User: A methionine on a target strand sits among four side chains of this nanobody. The target is a gamma-butyrobetaine hydroxylase-like N-terminal domain-containing protein.

Target sequence: MKPTDIQIIGEEMAIKWDNGDESFVRLAKLRKACPCAGCKGEMDVMGNLYKGPDRPYKLSSFRIRTIKYVGGYAIQPTWEDDHSSGLFAFDYLRAVADSPGDE

Starting nanobody: DVQLVESGGGLVQPGGSLRLSCAASGRTSGILVMGWFRQAPGKEREFIGAIFWYGGGTYYALSEKGRFTISRDNSKNTLYLQMNSLRPEDTAVYYCAAIHIGSKMYDKYKYWGQGTLVTVSS

The predicted pose of the binder on its target:
Amino acid sequence: MKPTDIQIIGEEMAIKWDNGDESFVRLAKLRKACPCAGCKGEMDVMGNLYKGPDRPYKLSSFRIRTIKYVGGYAIQPTWEDDHSSGLFAFDYLRAVADSPGDE
Amino acid sequence: DVQLVESGGGLVQPGGSLRLSCAASGRTSGILVMGWFRQAPGKEREFIGAIFWYGGGTYYALSEKGRFTISRDNSKNTLYLQMNSLRPEDTAVYYCAAIHIGSKMYDKYKYWGQGTLVTVSS
């Protein structure tokens, strides 16, 4: 499943999918789900996920400057705080958008 | 809710191999990490390894010696554990577990399977 259009509308990313579905995901949620090595966190000795202390987000952390499509399988946002290391594969992007953990 | 069901356990001779499966069902879209654990009788539950469900890598416990391989098939919502060169001390109940996408700095395994017994005996 692939996005056919991606727009930033206010504080959300609006995604149109090739099957006709539409998703809306808050930019803050998307940023907090960034899959890069620095944002994914580390597993402890019991396999739990610790995402790191003391990484305060700024307002600019939740605003997207640009979006790059990568290899036909992912998007790579550049955030206004200069963070750009996250590759959101389309299946992961859909999972984040559909996730019940909006809070 | 997410339901996890392990399968593939059984009796195997030392030096043998087994492949465990863990089928996920229900609201699986929120799964971030899937992992394997085991618990031998009278011992604490031991982390074996985990895999990021959407991209990312596989991570193995520091005590793991390269005999076990974790893989996934997202199209079937299934996690696998390939166990080779099995030894009697690998006898345990094996559990799969999942970490859900959350907003906390420290996310723990929320969903657990019932376990599948692996017995390694001559």

How do they meet?

Expert: That is target M43, surrounded by binder V33, A50, F52 and Y59. CDR3 runs along the target strand carrying L49 and K51, while CDR2 also reaches a helix. Numbering is sequential along each chain, not an antibody scheme. Every structure here, like every gain, loss or neutral result, is a computed estimate rather than a measurement.

User: The first round changes the binder's Y to W at position 54 and H to G at position 100. What happens?

Expert: The pair is expected to help and becomes the incumbent, the design that subsequent changes build on. In CDR2, W54 lies against target helix residues D91, Y92 and A95, as tyrosine does. In CDR3, glycine gives up histidine's contact with target P100. This round alone cannot separate the two changes.

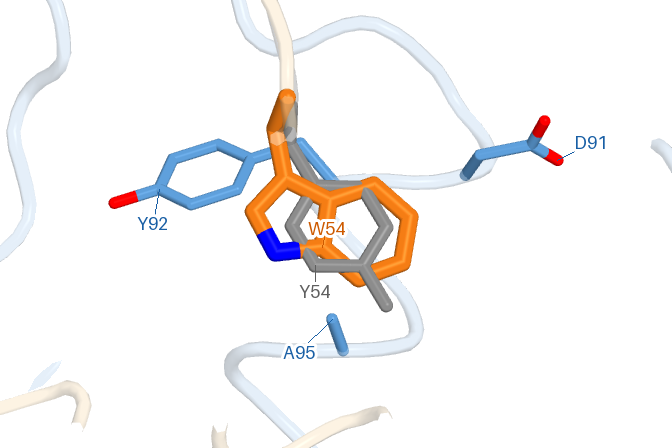
Y to W at position 54, with the old side chain gray, the new one orange and target D91, Y92 and A95 blue. Here and below, any dashes link polar atoms that lie close in one sampled model; a bond that most other predictions lack is treated as absent in the text.

User: And going back, W to Y at position 54?

Expert: Predicted binding is essentially unchanged, so the incumbent keeps W54. Both rings cover the same helix residues, which suggests that G100 accounts for the earlier gain.

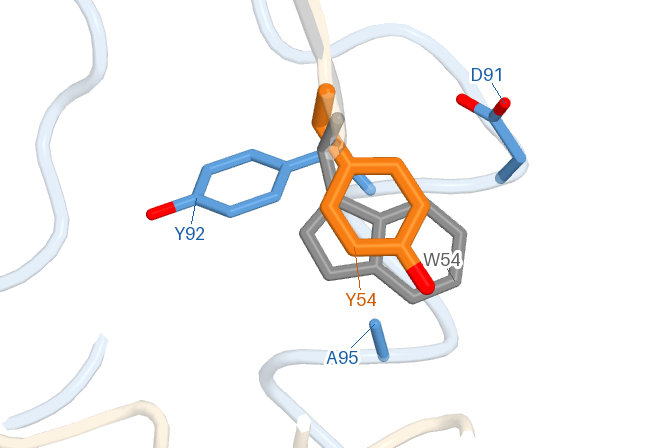
W to Y at position 54, beside target D91, Y92 and A95.

User: What about I to V at position 101 with S to P at position 103?

Expert: A large predicted loss. In the incumbent's CDR3, I101 rests on target A95 and S99, while S103 touches target K32 and hydrogen-bonds to target D102. The variant cannot be placed reliably. Valine may cover less surface, or proline may distort the loop.

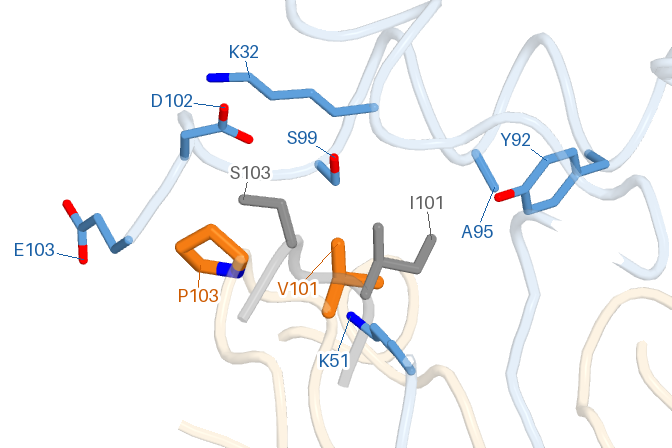
I to V at position 101 and S to P at position 103, near target K32, A95, S99 and D102.

User: V to I at position 33, with Y to N at position 106?

Expert: Predicted binding is sharply reduced. V33 in CDR1 normally touches target M43, and Y106 in CDR3 hydrogen-bonds to target D44 and N48 while leaning on Y50. With no dependable model of the new complex, crowding by isoleucine and loss of the ring both remain possible causes.

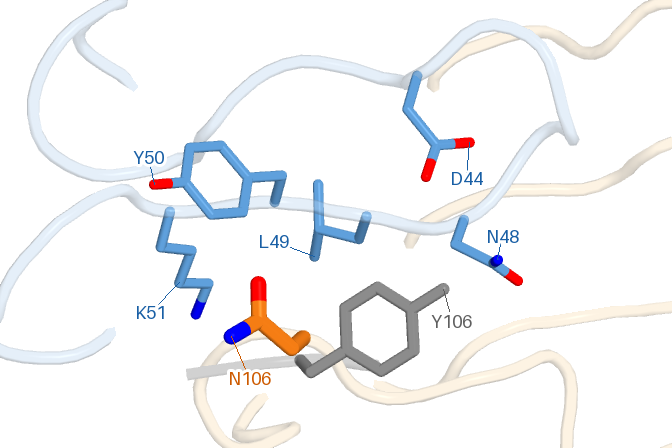
Y to N at position 106, with target D44, N48 and Y50.

User: How does F to E at position 52 fare?

Expert: It is expected to hurt. This CDR2 phenylalanine nestles against target K40, M43 and L49. The variant's placement is uncertain, but a carboxylate probably suits that largely greasy patch poorly, even with a lysine nearby.

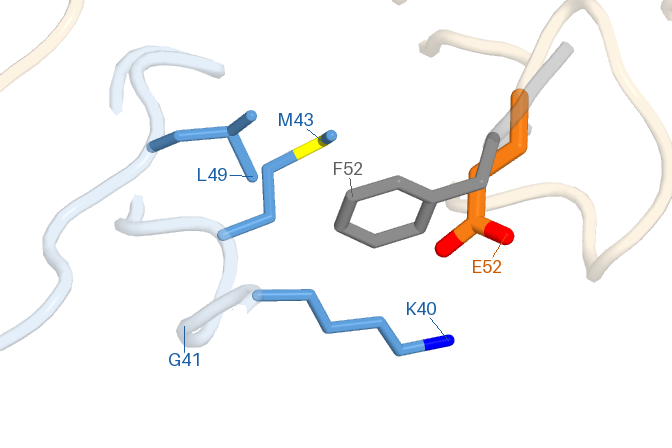
F to E at position 52, among target K40, M43 and L49.

User: And G to D at position 57?

Expert: That is a predicted gain, and D57 joins the incumbent. Glycine at this CDR2 position has no lasting target contact, whereas aspartate forms a salt bridge with target K40. Unlike the acid at position 52, it sacrifices no ring, which may explain the difference.

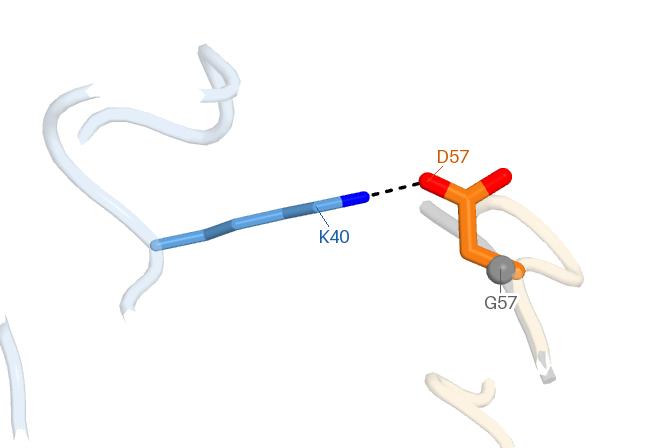
G to D at position 57, beside target K40.

User: What comes of W to L at position 54 plus D to E at position 107?

Expert: The variant is predicted to bind worse. Leucine leaves the helix patch and only grazes target P35. In CDR3, E107 keeps the backbone hydrogen bond to target L49 and adds a salt bridge to K51. The missing ring is a plausible cause, though neither change is isolated.

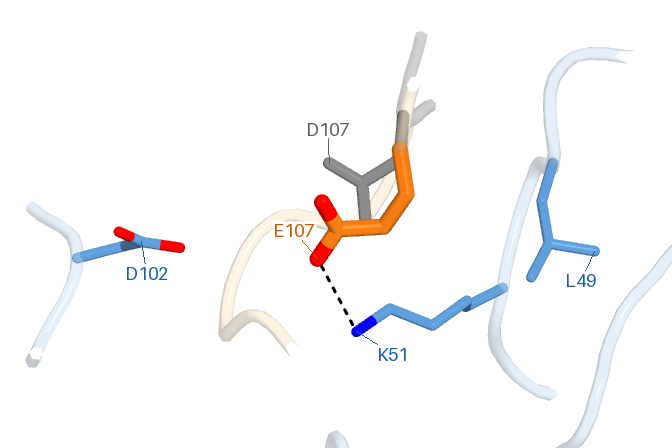
D to E at position 107, with target L49, K51 and D102.

User: G to D at position 102, together with D to S at position 107?

Expert: Predicted binding is improved, and both changes are carried forward. Binder D102 retains glycine's backbone hydrogen bond to target K51 and adds a salt bridge to it, despite lying near the target's own D102. S107 keeps the backbone pairing with target L49 and also hydrogen-bonds to K51. Together they seem to give that lysine better-arranged partners.

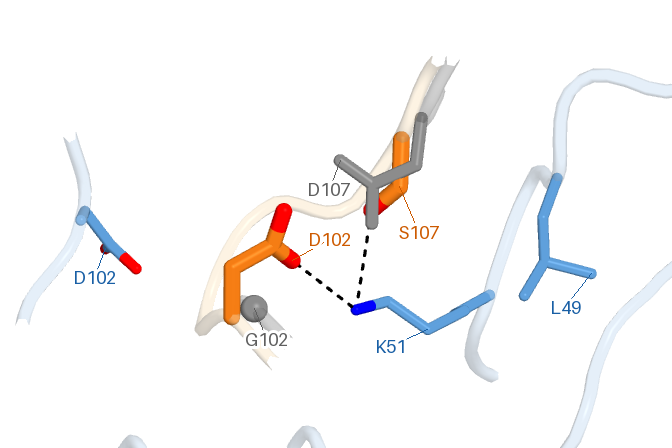
G to D at position 102 and D to S at position 107, with target L49, K51 and D102.

User: What does S to R at position 103 do?

Expert: It brings a predicted loss. Serine hydrogen-bonds to target D102 through both backbone and side chain, and arginine replaces those bonds with a salt bridge. A close fit may matter more here than opposite charge.

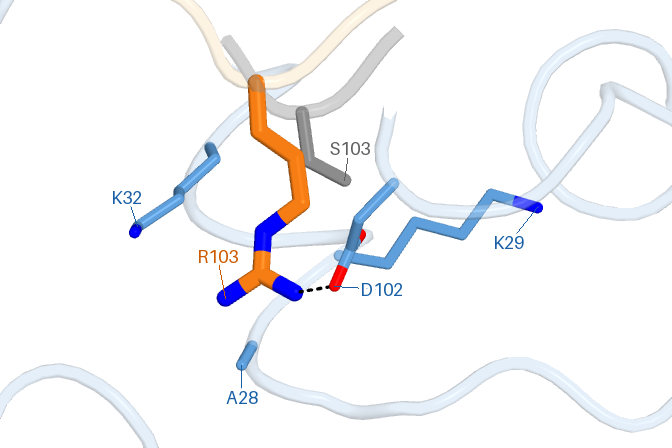
S to R at position 103, near target K29, K32 and D102.

User: I to L at position 101 and Y to Q at position 109?

Expert: These are expected to hurt badly. The incumbent's I101 fits against target Y92, A95, V96 and S99, while Y109, also in CDR3, touches and hydrogen-bonds to target G47 and N48. No reliable arrangement emerges for the variant, and either change could be responsible.

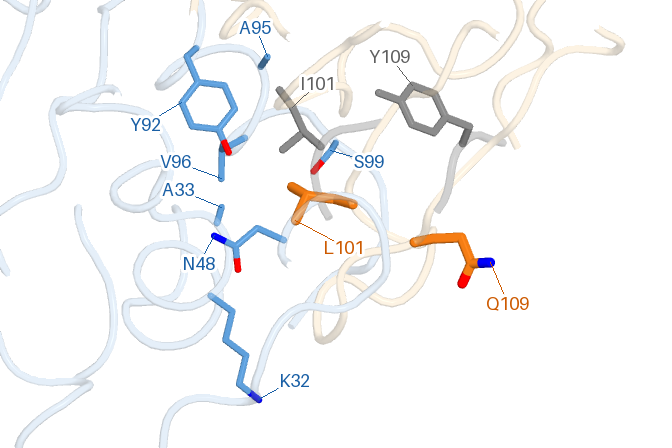
I to L at position 101 and Y to Q at position 109, with target N48, Y92, A95, V96 and S99.

User: How about W to F at position 54?

Expert: Predicted binding stays about level, and the incumbent stands. Phenylalanine reaches the same target D91, Y92 and A95, so a single ring appears sufficient.

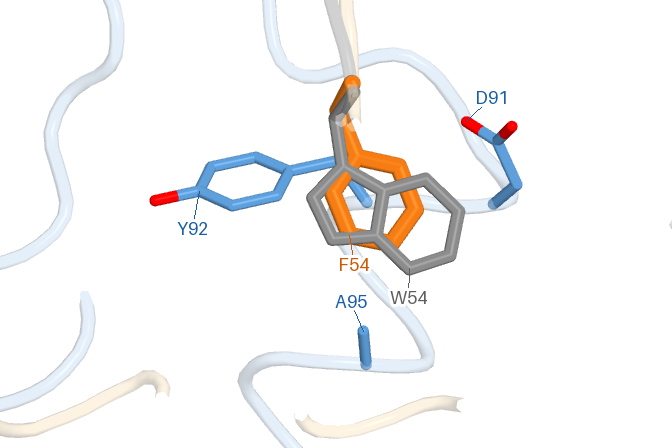
W to F at position 54, beside target D91, Y92 and A95.

User: And the binder's D to H at position 102?

Expert: Predicted binding is reduced. Histidine merely brushes target K51, losing the salt bridge and backbone hydrogen bond. Binder K104 and S107 lose their bonds to that lysine too, suggesting that aspartate helps organize the loop around it.

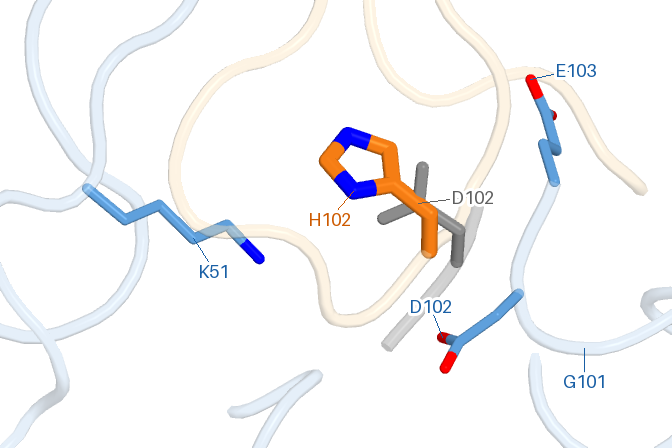
D to H at binder position 102, near target K51, D102 and E103.

User: What follows from Y to G at position 106?

Expert: That design is predicted to bind worse. Tyrosine spans target D44, N48, L49 and Y50, hydrogen-bonding to D44 and N48, while glycine hardly reaches L49 and Y50. The salt bridge from binder D102 to target K51 also disappears, so the ring may steady neighboring parts of CDR3.

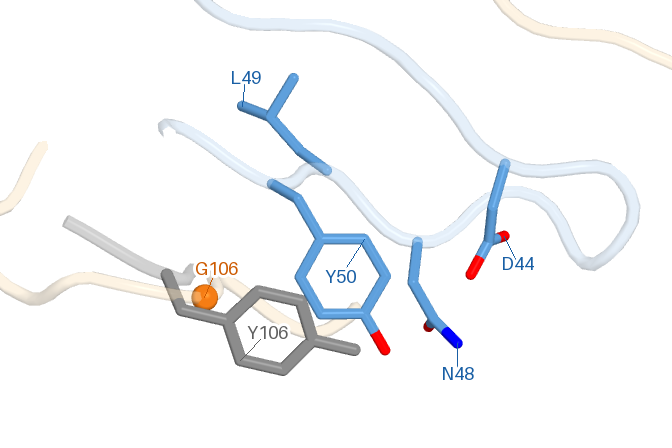
Y to G at position 106, with target D44, N48, L49 and Y50.

User: Y to S at position 106, paired with S to D at position 107?

Expert: The predicted loss is large. Serine has a hydroxyl but apparently lacks tyrosine's reach, only skimming target L49 and Y50. D107 preserves the backbone pairing with target L49 but loses the hydrogen bond to K51, and binder D102 again loses its salt bridge. Both changes may contribute.

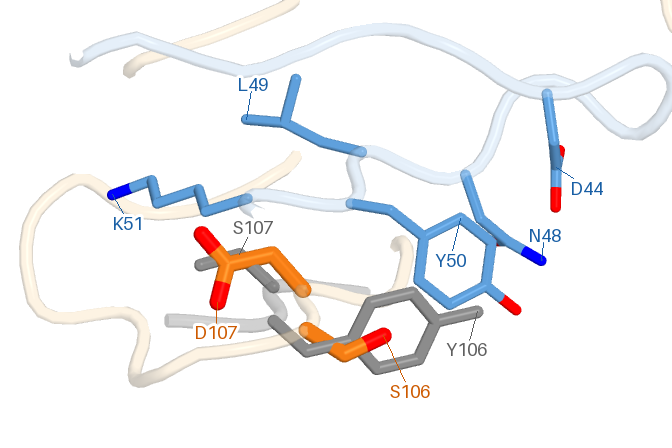
Y to S at position 106 and S to D at position 107, along target D44, N48, L49, Y50 and K51.

User: What about D to N at position 102 with Y to V at position 109?

Expert: This pair is predicted to bind far worse. Asparagine lacks the charge that pairs with target K51, and valine lacks the ring and hydroxyl that tyrosine presents to target G47 and N48. The new complex is too uncertain to show which contacts survive.

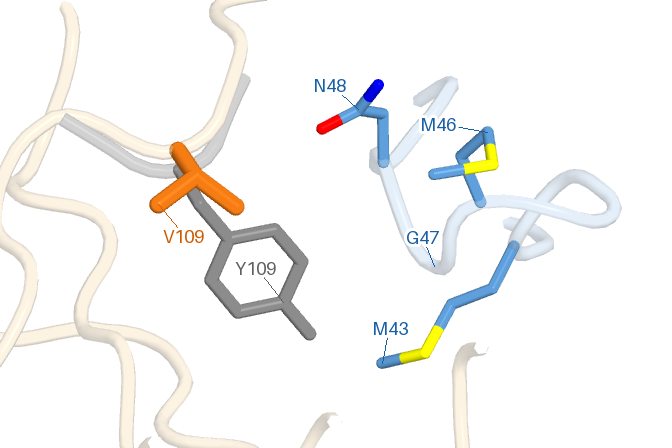
Y to V at position 109, with the variant overlaid on the earlier design's pose, near target M43, M46, G47 and N48.

User: Y to V at position 106 and Y to D at position 109?

Expert: Together they are expected to hurt. The binder sits differently in the model: V106 meets target I8 and I67, and D109 finds no stable partner. Removing both tyrosines probably weakens the anchorage around target N48.

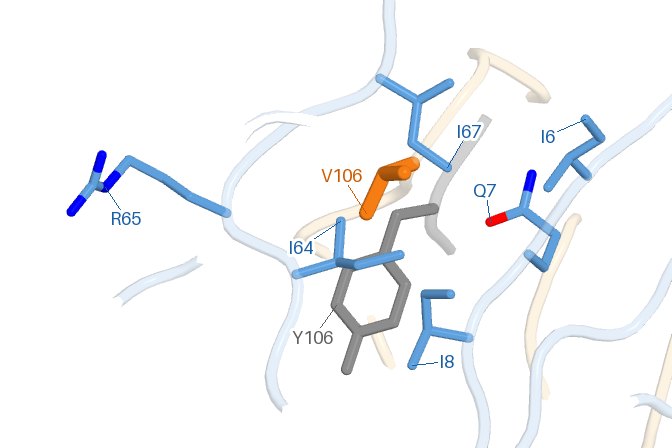
Y to V at position 106, with the old binder overlaid on the new pose, near target I8 and I67.

User: Suppose the round combines W to L at position 54 and K to N at position 110?

Expert: Predicted binding is greatly reduced. On the target helix, leucine retains only Y92, and binder D102 loses its salt bridge to target K51. Neither residue at CDR3 position 110 holds a steady target contact, so the contacts do not fully explain the size of the loss.

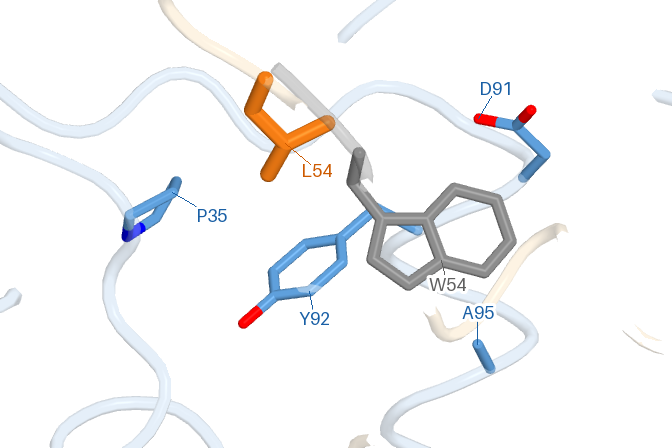
W to L at position 54, with target P35, D91, Y92 and A95.

User: F to L at position 52, along with Y to L at position 106?

Expert: A steep predicted loss. The changes remove one ring from target K40, M43 and L49 and another from the surface around N48 and Y50. The variant has no trustworthy placement, but hydrophobicity alone seems insufficient at one or both positions.

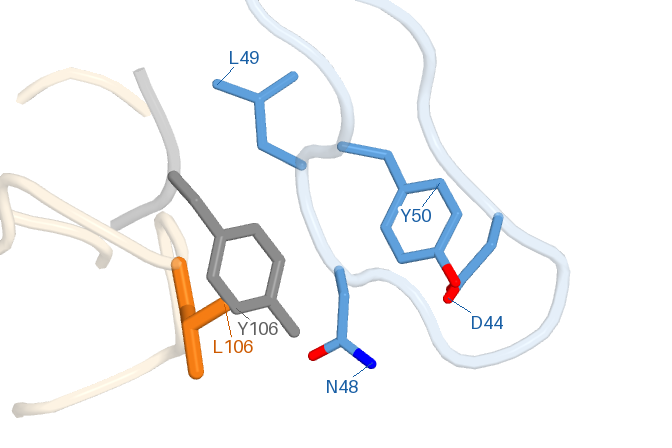
Y to L at position 106, beside target D44, N48, L49 and Y50.

User: And W to Y at position 54, on the present incumbent?

Expert: Here it is predicted to bind better, making it the new incumbent. Tyrosine touches target D91, Y92 and A95 just as tryptophan does. The same change is neutral in the second round, so the surrounding sequence may matter, but the contacts do not reveal why.

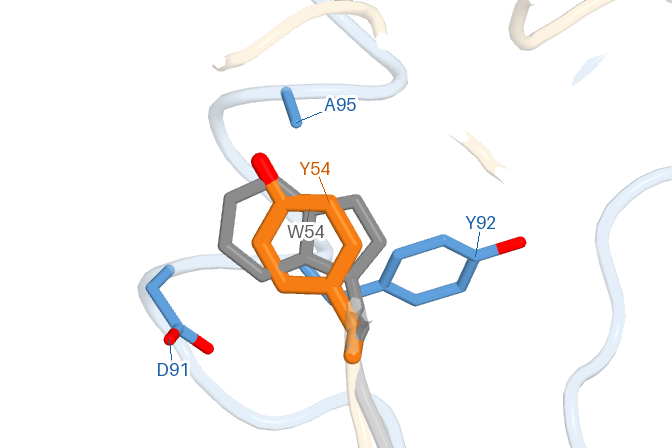
W to Y at position 54, against target D91, Y92 and A95.

User: Which design ranks highest overall, and what does this target want?

Expert: This last incumbent is predicted to bind far better than the start, with a confidently modelled interface. It differs by carrying D57, G100, D102 and S107.

Its sequence: DVQLVESGGGLVQPGGSLRLSCAASGRTSGILVMGWFRQAPGKEREFIGAIFWYGGDTYYALSEKGRFTISRDNSKNTLYLQMNSLRPEDTAVYYCAAIGIDSKMYSKYKYWGQGTLVTVSS

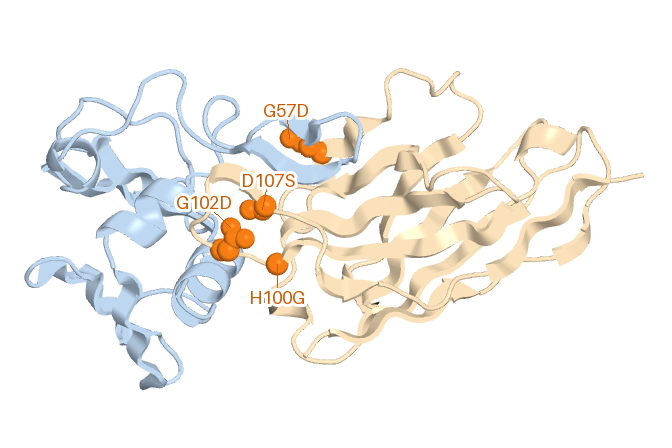
The whole final complex, with the target pale blue, the binder pale orange and side chains that differ from the start as orange spheres.

The predictions favor a CDR3 that pairs its backbone with target L49 and K51 through binder positions 107 and 105, with tyrosines at 106 and 109 supplying rings and hydrogen bonds around target N48. Binder D102 and S107 share target K51, serine at 103 suits target D102, and I101 covers the target helix, although it is only ever varied alongside another position. Glycine appears preferable to histidine at binder position 100.

In CDR2, they favor phenylalanine at 52 against target M43 and L49, an aromatic ring at 54 on the helix, with tyrosine ahead in the final setting, and aspartate at 57 for target K40.

They argue against replacing these rings with small, aliphatic or acidic side chains, removing the acid at binder position 102, or putting arginine at 103. A new salt bridge does not guarantee a predicted gain, particularly when existing packing or hydrogen bonds are lost along the way.